Engineer: The target is a DUF1330 domain-containing protein: MPAYVVLTREHTHDAQEMQRYSEKAKAAREGHDPQPLAFYGDFEVLEGSAMEGAVILRFPNMAAARAWYESPAYQEARKHRFLGADYRVFMVEGLEEA

The starting design is a 94-residue minibinder: SRKERKRAAQRELREDIQAMVEAGATSELIAEYINEYAEVLLRNGASDAEASDMREIGAMMLFEFEKATGRKPEEPSPAGKELVAAFIERVRAR

Co-folded model of the target and the binder:
């Protein structure tokens, strides 16, 4: 079953820390295979709190998504994301694929 | 419109990154271009959120091109160095 990691950015407050995050997050993708299904495209909030953008990544399964998120390289990148912006991040198992 | 300008900026970014990967630039040099692109957007009135989006989009484009082509040199080619420098100068002139 595929896995989806959803990231919504609610507020950016330090662009330089987000720059550091983007560089380190790119490096942290090595050895993993995230498929961007949506990546800061145009959006509309239909209900709930405002946000600034969203990302949806597909992984082969939940274990692969967790391996990426918990990897030392991504955890290092994440420190800068915490300093640079407020996000909500979760992963969810998808439906069985043919 | 603003949506049309955003799409045009993303198309330029994609085309430039593709050219730099194909010319043999390193990830590090292309990251410098991406960051300069975002800095110029900020100087010309973009929000922090818009600049952050552009950095993230550029980094993902670079990852995808490197994966698709298998081109991720540890040392830059002379052509790659020259192309990155030319694209940075073009962006700075805005």
């Amino acid at each position: 079953m595929p896995a989806y990691v959803v990231l919504t950015r609610e507020h950016t407050h330090d662009a330089q820390e987000m720059q550091r995050y983007s560089e380190k997050a790119k490096a942290a993708r090595e050895g993993h295979d995230p498929q961007p299904l949506a990546f800061y495209g145009d959006f509309e909030v239909l209900e709930g709190s405002a946000m600034e953008g969203a990302v949806i990544l597909r992984f082969p399964n939940m274990a692969a998504a967790r391996a990426w998120y918990e990897s030392p390289a991504y955890q290092e990148a994440r420190k800068h994301r915490f300093l640079g912006a407020d996000y909500r991040v979760f992963m969810v198992e998808g439906l069985e694929e043919a | 419109s603003r949506k049309e300008r955003k799409r045009a900026a993303q198309r330029e970014l994609r085309e430039d990154i593709q050219a730099m990967v194909e010319a043999g630039a390193t990830s590090e040099l292309i990251a410098e271009y991406i960051n300069e692109y975002a800095e110029v957007l900020l100087r010309n009135g973009a929000s922090d959120a818009e600049a952050s989006d552009m950095r993230e989009i550029g980094a993902m484009m670079l990852f995808e091109f490197e994966k698709a082509t298998g081109r991720k040199p540890e040392e830059p080619s002379p052509a790659g160095k020259e192309l990155v420098a030319a694209f940075i100068e073009r962006v700075r002139a805005r």

How does it sit?

Analyst: All structures and binding outcomes here are computed, not measured. The binder's third helix makes most of the contact. Its Glu56 lies against target Tyr21, Ser22, Phe39 and Tyr40, its Met60 against target Arg29, Pro36 and Phe39, and its Phe63 against target Lys26, Arg29 and Pro34. From the first helix, binder Lys6 and Arg7 form salt bridges with target Asp42.

Engineer: Is the prediction a gain, a loss or no change from binder Ile57 to Lys?

Analyst: Essentially no change, so Ile57 stays. Isoleucine rests on target Tyr40, while lysine also reaches Phe39 and hydrogen-bonds to the Tyr40 backbone. Binder Lys6 loses its own bond to that backbone, so the effects may cancel.

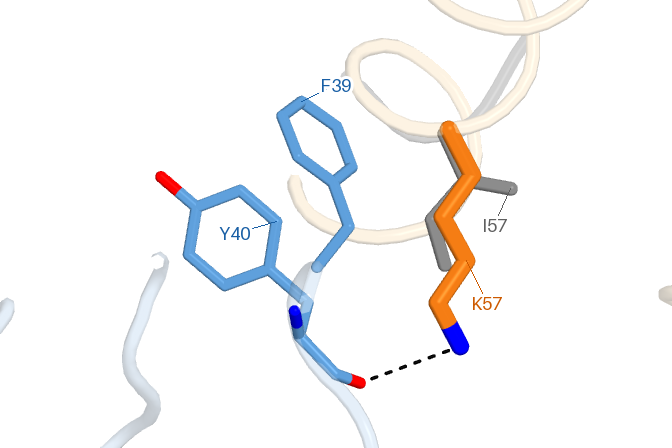
Binder Ile57 to Lys, with the old side chain gray, the new one orange, and target Phe39 and Tyr40 blue. Each close-up shows one of several predicted models, with close polar atoms joined by dashes; a bond that most other predictions lack is treated as absent in the text.

Engineer: Explain briefly how binder Glu39 to Phe changes predicted binding.

Analyst: It erodes binding sharply and is dropped. The second-helix glutamate only grazes target Gln19, and phenylalanine finds no lasting partner. Binder Asp48 also leaves target Ala15, but these contacts hardly explain so large a loss.

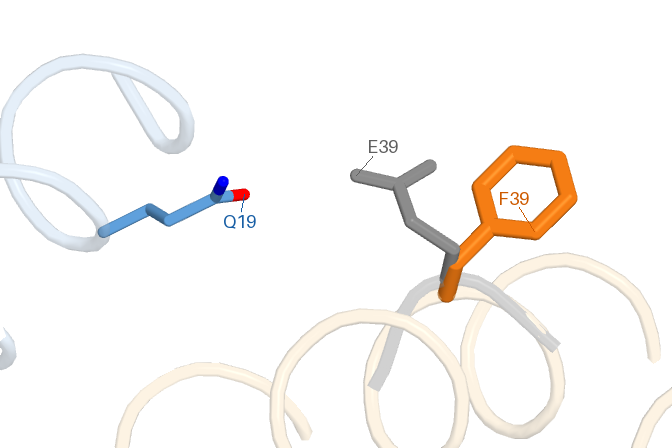
Binder Glu39 to Phe, shown with target Gln19.

Engineer: How's modelled binding affected by binder Glu56 to Thr?

Analyst: Very negatively, so Glu56 stays. Glutamate sits among the target's aromatic rings, whereas the threonine design cannot be placed reliably. A short, branched side chain may be unable to span that gap.

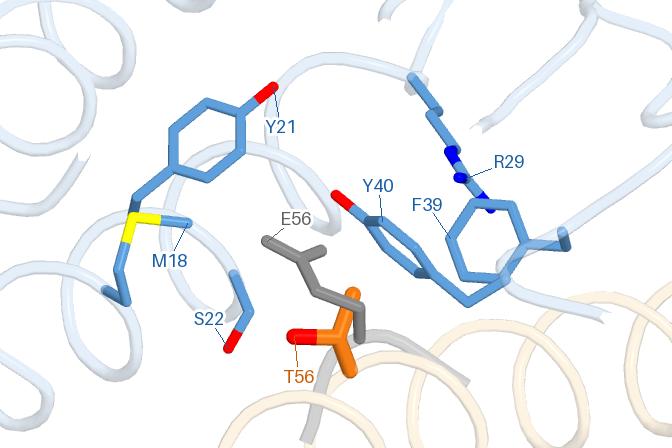
Binder Glu56 to Thr, with target Tyr21, Ser22, Phe39 and Tyr40.

Engineer: Should I expect a gain, a loss or no change from binder Phe63 to Trp?

Analyst: No real change is predicted, and the starting design remains the running best. Tryptophan keeps target Lys26 and Arg29 but misses Pro34. Binder Glu56 gains hydrogen bonds to target Tyr40 and Tyr87 while leaving Ser22, and binder Asn35 loses its bond to target Glu23, plausibly an even trade.

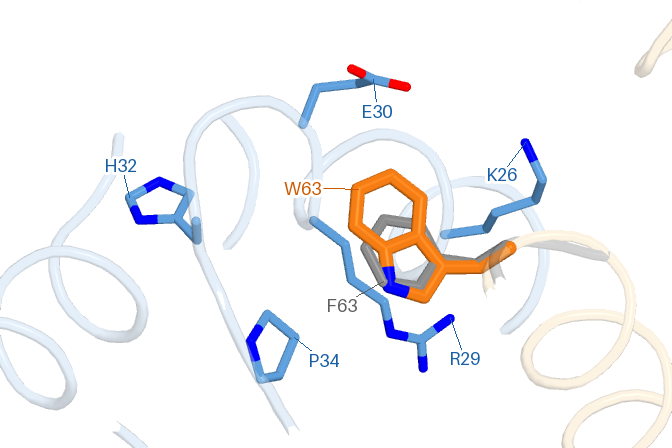
Binder Phe63 to Trp, with target Lys26, Arg29 and Pro34.

Engineer: What does binder Met60 to Ile do?

Analyst: It badly erodes predicted binding, so Met60 stays. Methionine touches target Arg29, Pro36 and Phe39; with isoleucine, no trustworthy arrangement emerges. This largely nonpolar patch may need a flexible, unbranched chain.

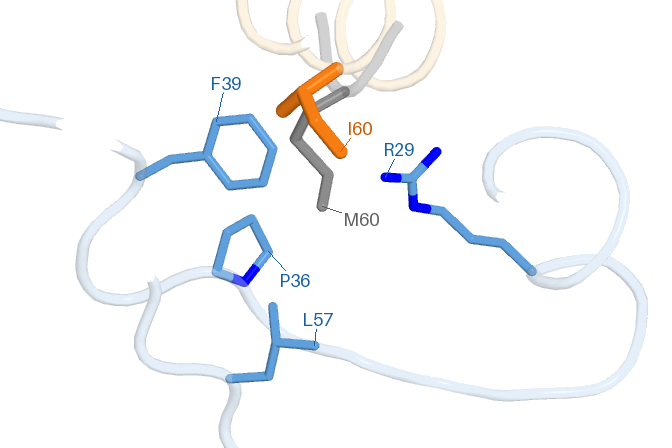
Binder Met60 to Ile, with target Arg29, Pro36 and Phe39.

Engineer: How's computed binding affected by binder Gln10 to Arg?

Analyst: Positively, making this the running best. Glutamine has no stable contact, but the longer arginine hydrogen-bonds to the backbone of target Phe39 and Tyr40, probably securing the first helix. Binder Glu56 also gains a hydrogen bond to target Tyr40.

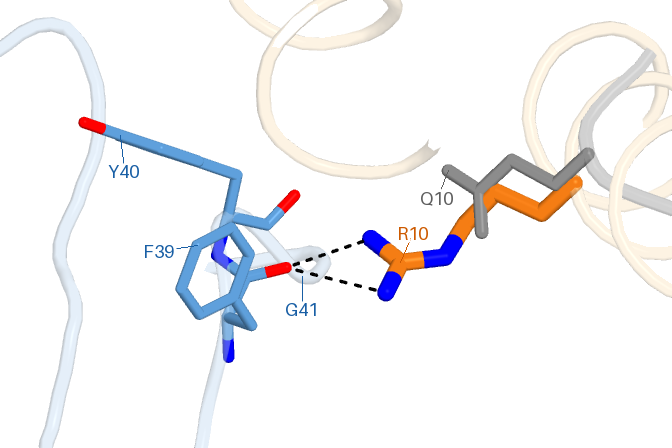
Binder Gln10 to Arg, with target Phe39, Tyr40 and Gly41.

Engineer: With Arg10 in the binder, is it gain, loss or no change from Phe63 to Trp?

Analyst: About no change in predicted binding, so Phe63 stays. Here phenylalanine touches target Lys26 and Arg29, and tryptophan adds Pro34. Binder Glu64 loses contact with target Pro36, perhaps offsetting that addition.

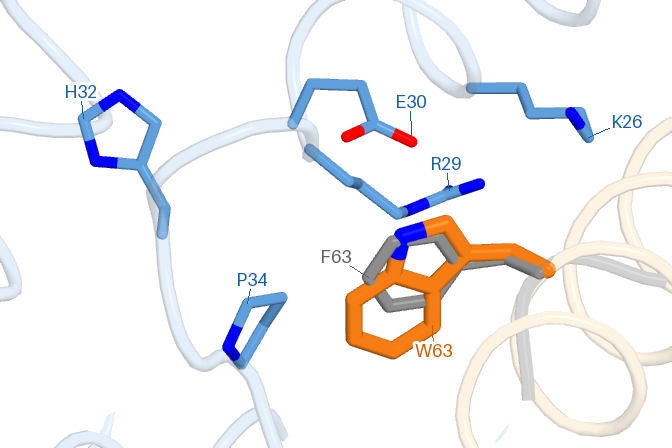
Binder Phe63 to Trp, beside target Lys26, Arg29 and Pro34.

Engineer: Tell me how binder Asp53 to Gln changes things.

Analyst: It boosts predicted binding and is carried forward. Aspartate forms a salt bridge with target Arg9. Glutamine gives that up, stays against target Tyr40 and hydrogen-bonds to the backbone of target Glu52. The target's Arg9 now pairs with binder Glu56 and bonds to binder Ser52, while the backbone of binder Arg55 bonds to target Ser22. Removing one charge seems to allow a better polar network.

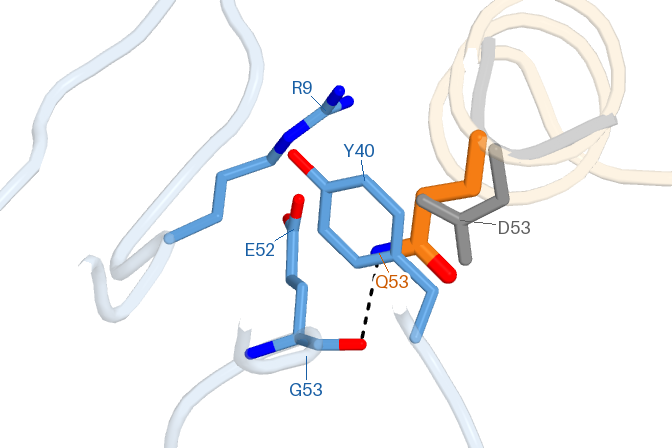
Binder Asp53 to Gln, with target Arg9, Tyr40 and Glu52.

Engineer: How's binding affected by combining binder Ala49 to Gln, Gln53 to Asn, Arg55 to Gln and Glu56 to Leu?

Analyst: Very negatively in the prediction, and none is kept. Leucine cannot make glutamate's salt bridge to target Arg9 or its hydrogen bonds to target Tyr40 and Tyr87. Binder Asn53 bonds to target Arg9 instead of Glu52, binder Gln55 adds a bond to target Gln19, and binder Gln49 touches target Glu52 as alanine does. The first helix also loses some bonds to the target backbone. Leucine is a plausible culprit, but this trial doesn't isolate it.

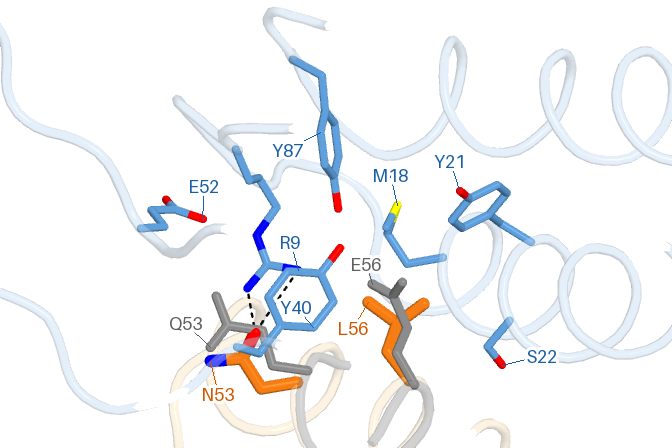
Binder Glu56 to Leu and Gln53 to Asn, with target Arg9, Tyr40, Glu52 and Tyr87.

Engineer: Gain, loss or no change from binder Gln53 to Trp?

Analyst: A predicted loss, so Gln53 stays. Tryptophan keeps the contact with target Tyr40 and the backbone bond to target Glu52, and adds packing there. Binder Arg55 loses its backbone bond to target Ser22, so the bulk may disturb how the helix sits.

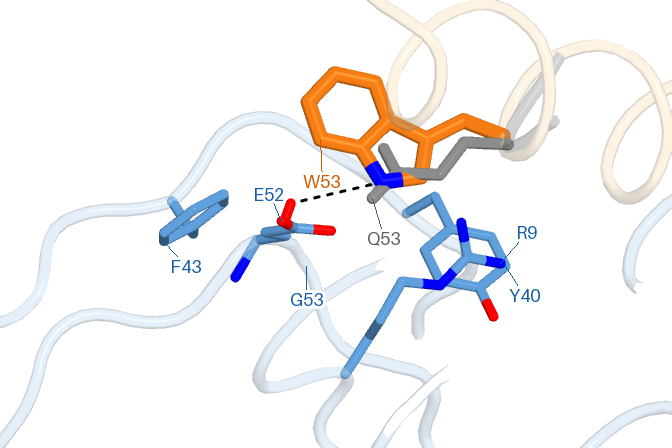
Binder Gln53 to Trp, with target Arg9, Tyr40 and Glu52.

Engineer: Briefly, how does binder Glu56 to Gln change expected binding?

Analyst: It erodes binding severely and is discarded. Glutamine still hydrogen-bonds to target Arg9 and Tyr40, but loses the salt bridge, the bond to target Tyr87 and the packing against target Tyr21 and Ser22. The two side chains are nearly the same size, which suggests that the charge matters.

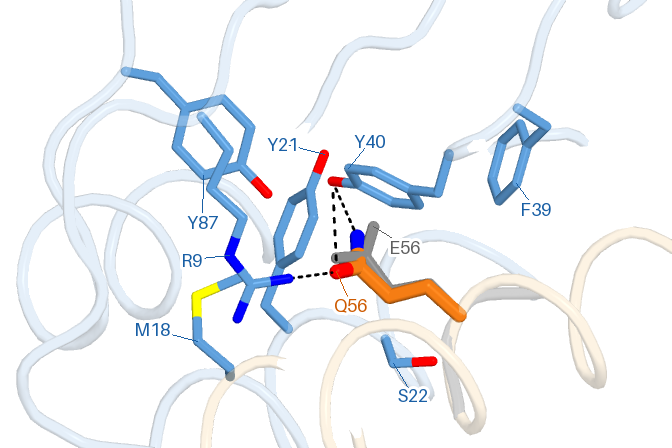
Binder Glu56 to Gln, with target Arg9, Tyr21, Tyr40 and Tyr87.

Engineer: How's predicted binding affected by binder Phe63 to Leu?

Analyst: Very negatively, so Phe63 stays. Both touch target Lys26 and Arg29, and binder Glu64 even gains a salt bridge to the latter. But binder Arg55, Glu56 and Ala59 lose contacts with target Ser22, Tyr87 and Lys26, respectively. A broad ring against the long lysine and arginine chains may help seat the whole helix.

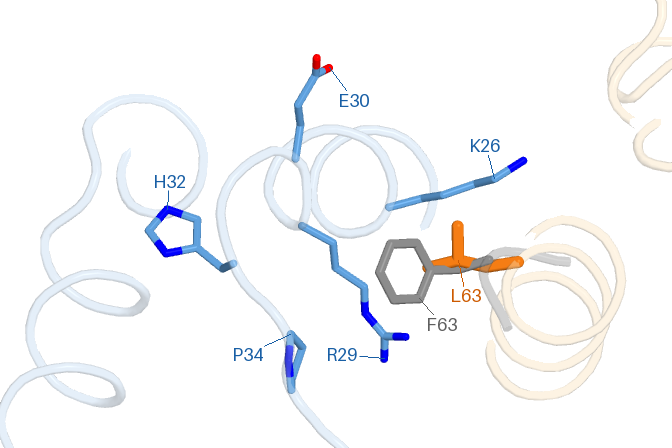
Binder Phe63 to Leu, with target Lys26, Arg29 and Pro34.

Engineer: Gain, loss or no change from binder Lys3 to Ala, Arg10 to Gln, Gln53 to Thr and Glu64 to Leu together?

Analyst: A predicted loss, and the running best stands. Binder Ala3 only brushes target Asp42, and binder Gln10 lacks arginine's backbone bonds. Binder Thr53 bonds to target Arg9 instead of Glu52, while binder Leu64 keeps the contact with target Pro36. Undoing the earlier arginine gain probably contributes, though the effects can't be separated.

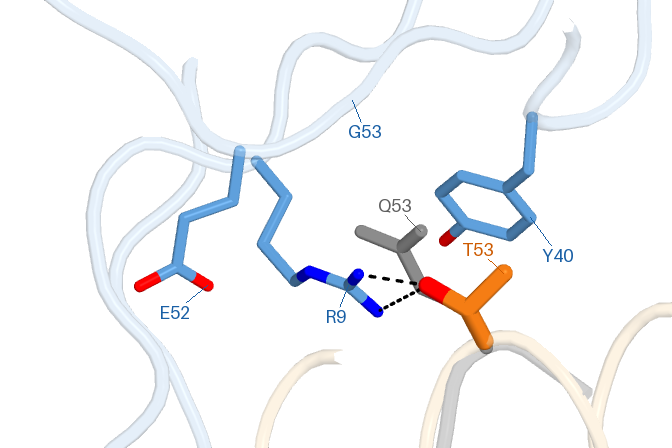
Binder Gln53 to Thr, with target Arg9, Tyr40 and Glu52.

Engineer: Explain how binder Ala59 to Phe changes binding.

Analyst: It boosts predicted binding and joins the running best. Alanine reaches only target Lys26, whereas the ring also covers Ser22 and Glu23 on that target helix. The wider contact appears to outweigh losses elsewhere, including binder Glu56 leaving target Phe39 and binder Met60 leaving target Arg29.

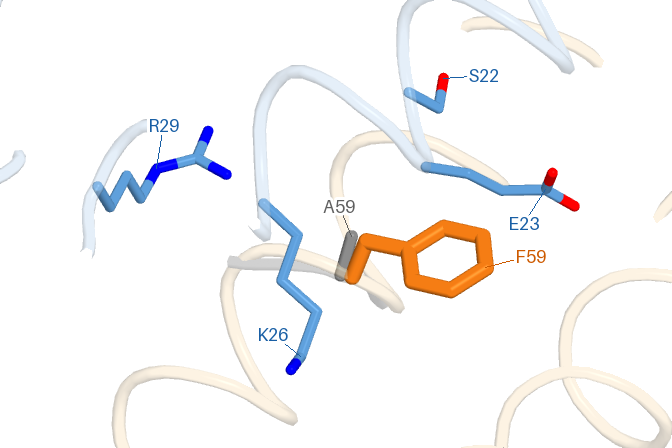
Binder Ala59 to Phe, with target Ser22, Glu23 and Lys26.

Engineer: How's modelled binding affected by binder Phe59 to Thr?

Analyst: Very negatively, so Phe59 stays. Threonine hydrogen-bonds to target Ser22 and touches Lys26, but no longer covers Glu23. Binder Asn35 loses target Gln19 and Glu23, and binder Lys3 loses target Asp42. A small polar group apparently cannot replace the ring's surface.

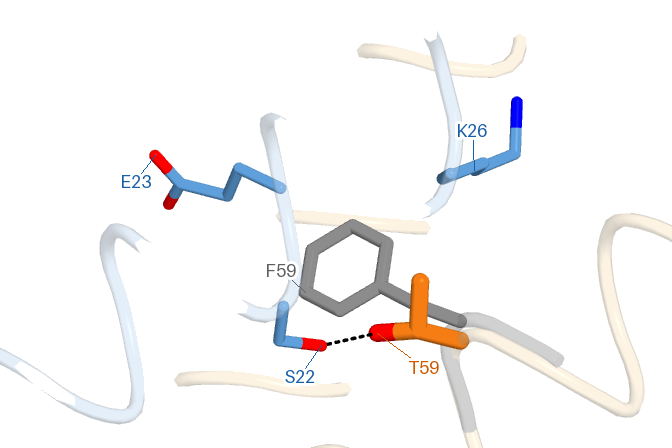
Binder Phe59 to Thr, with target Ser22, Glu23 and Lys26.

Engineer: Gain, loss or no change from binder Lys6 to Arg, Arg55 to Thr, Phe59 to Tyr and Phe63 to Trp together?

Analyst: A predicted gain, and all four are kept. Binder Arg6 retains the bond to the target Tyr40 backbone, and binder Tyr59 covers the same residues as phenylalanine. Binder Thr55 keeps target Gln19 but leaves Ser22. Binder Trp63 holds target Lys26 and Arg29 and exchanges Glu30 for Pro34 and Pro36. Aromatic rings often pack well against proline, but tryptophan alone makes little difference in earlier trials, so no single substitution earns the credit.

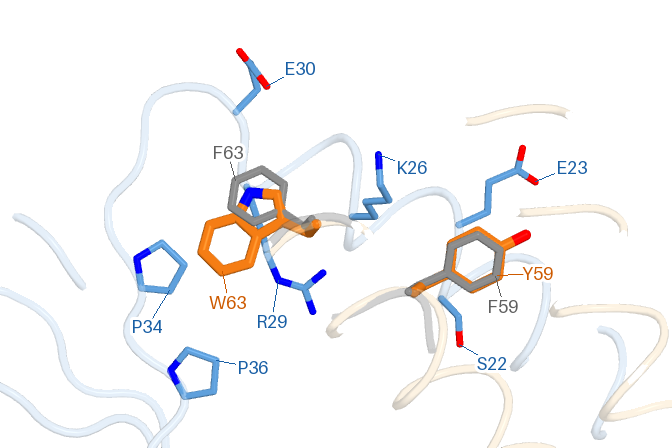
Binder Phe63 to Trp and Phe59 to Tyr, with target Ser22, Glu23, Lys26, Arg29, Pro34 and Pro36.

Engineer: Which design is best overall?

Analyst: The one from that trial: SRKERRRAARRELREDIQAMVEAGATSELIAEYINEYAEVLLRNGASDAEASQMTEIGYMMLWEFEKATGRKPEEPSPAGKELVAAFIERVRAR

Relative to the start, it carries Lys6 to Arg, Gln10 to Arg, Asp53 to Gln, Arg55 to Thr, Ala59 to Tyr and Phe63 to Trp. Its predicted binding is far better, and its interface is modelled with confidence.

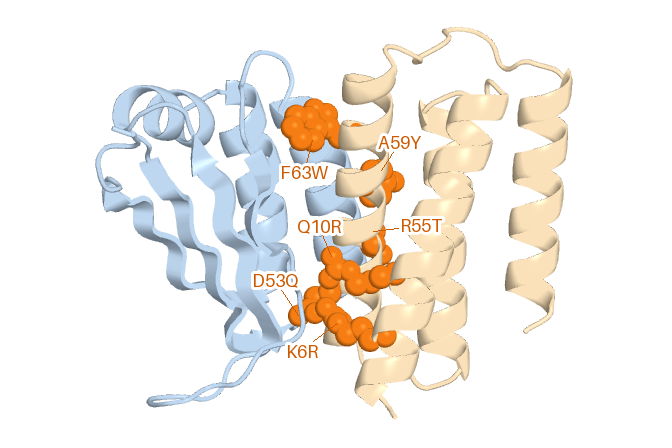
The final complex, with the target pale blue, the binder pale orange and side chains that differ from the start as orange spheres.

Engineer: What does this target want from a binder?

Analyst: The predictions favor a helix with glutamate at binder position 56, paired with target Arg9 beside Tyr40, and neutral glutamine at binder 53, bonded to the target Glu52 backbone. They favor aromatic rings at binder 59 and 63, along the target helix from Ser22 to Arg29, and methionine at binder 60 against target Pro36 and Phe39. Arginine at binder 10 adds a hold on the backbone of target Phe39 and Tyr40.

On the binder, they argue against removing the charge at 56, small or aliphatic replacements for the rings, isoleucine at 60, tryptophan at 53 and phenylalanine at 39, even though that last position scarcely meets the target.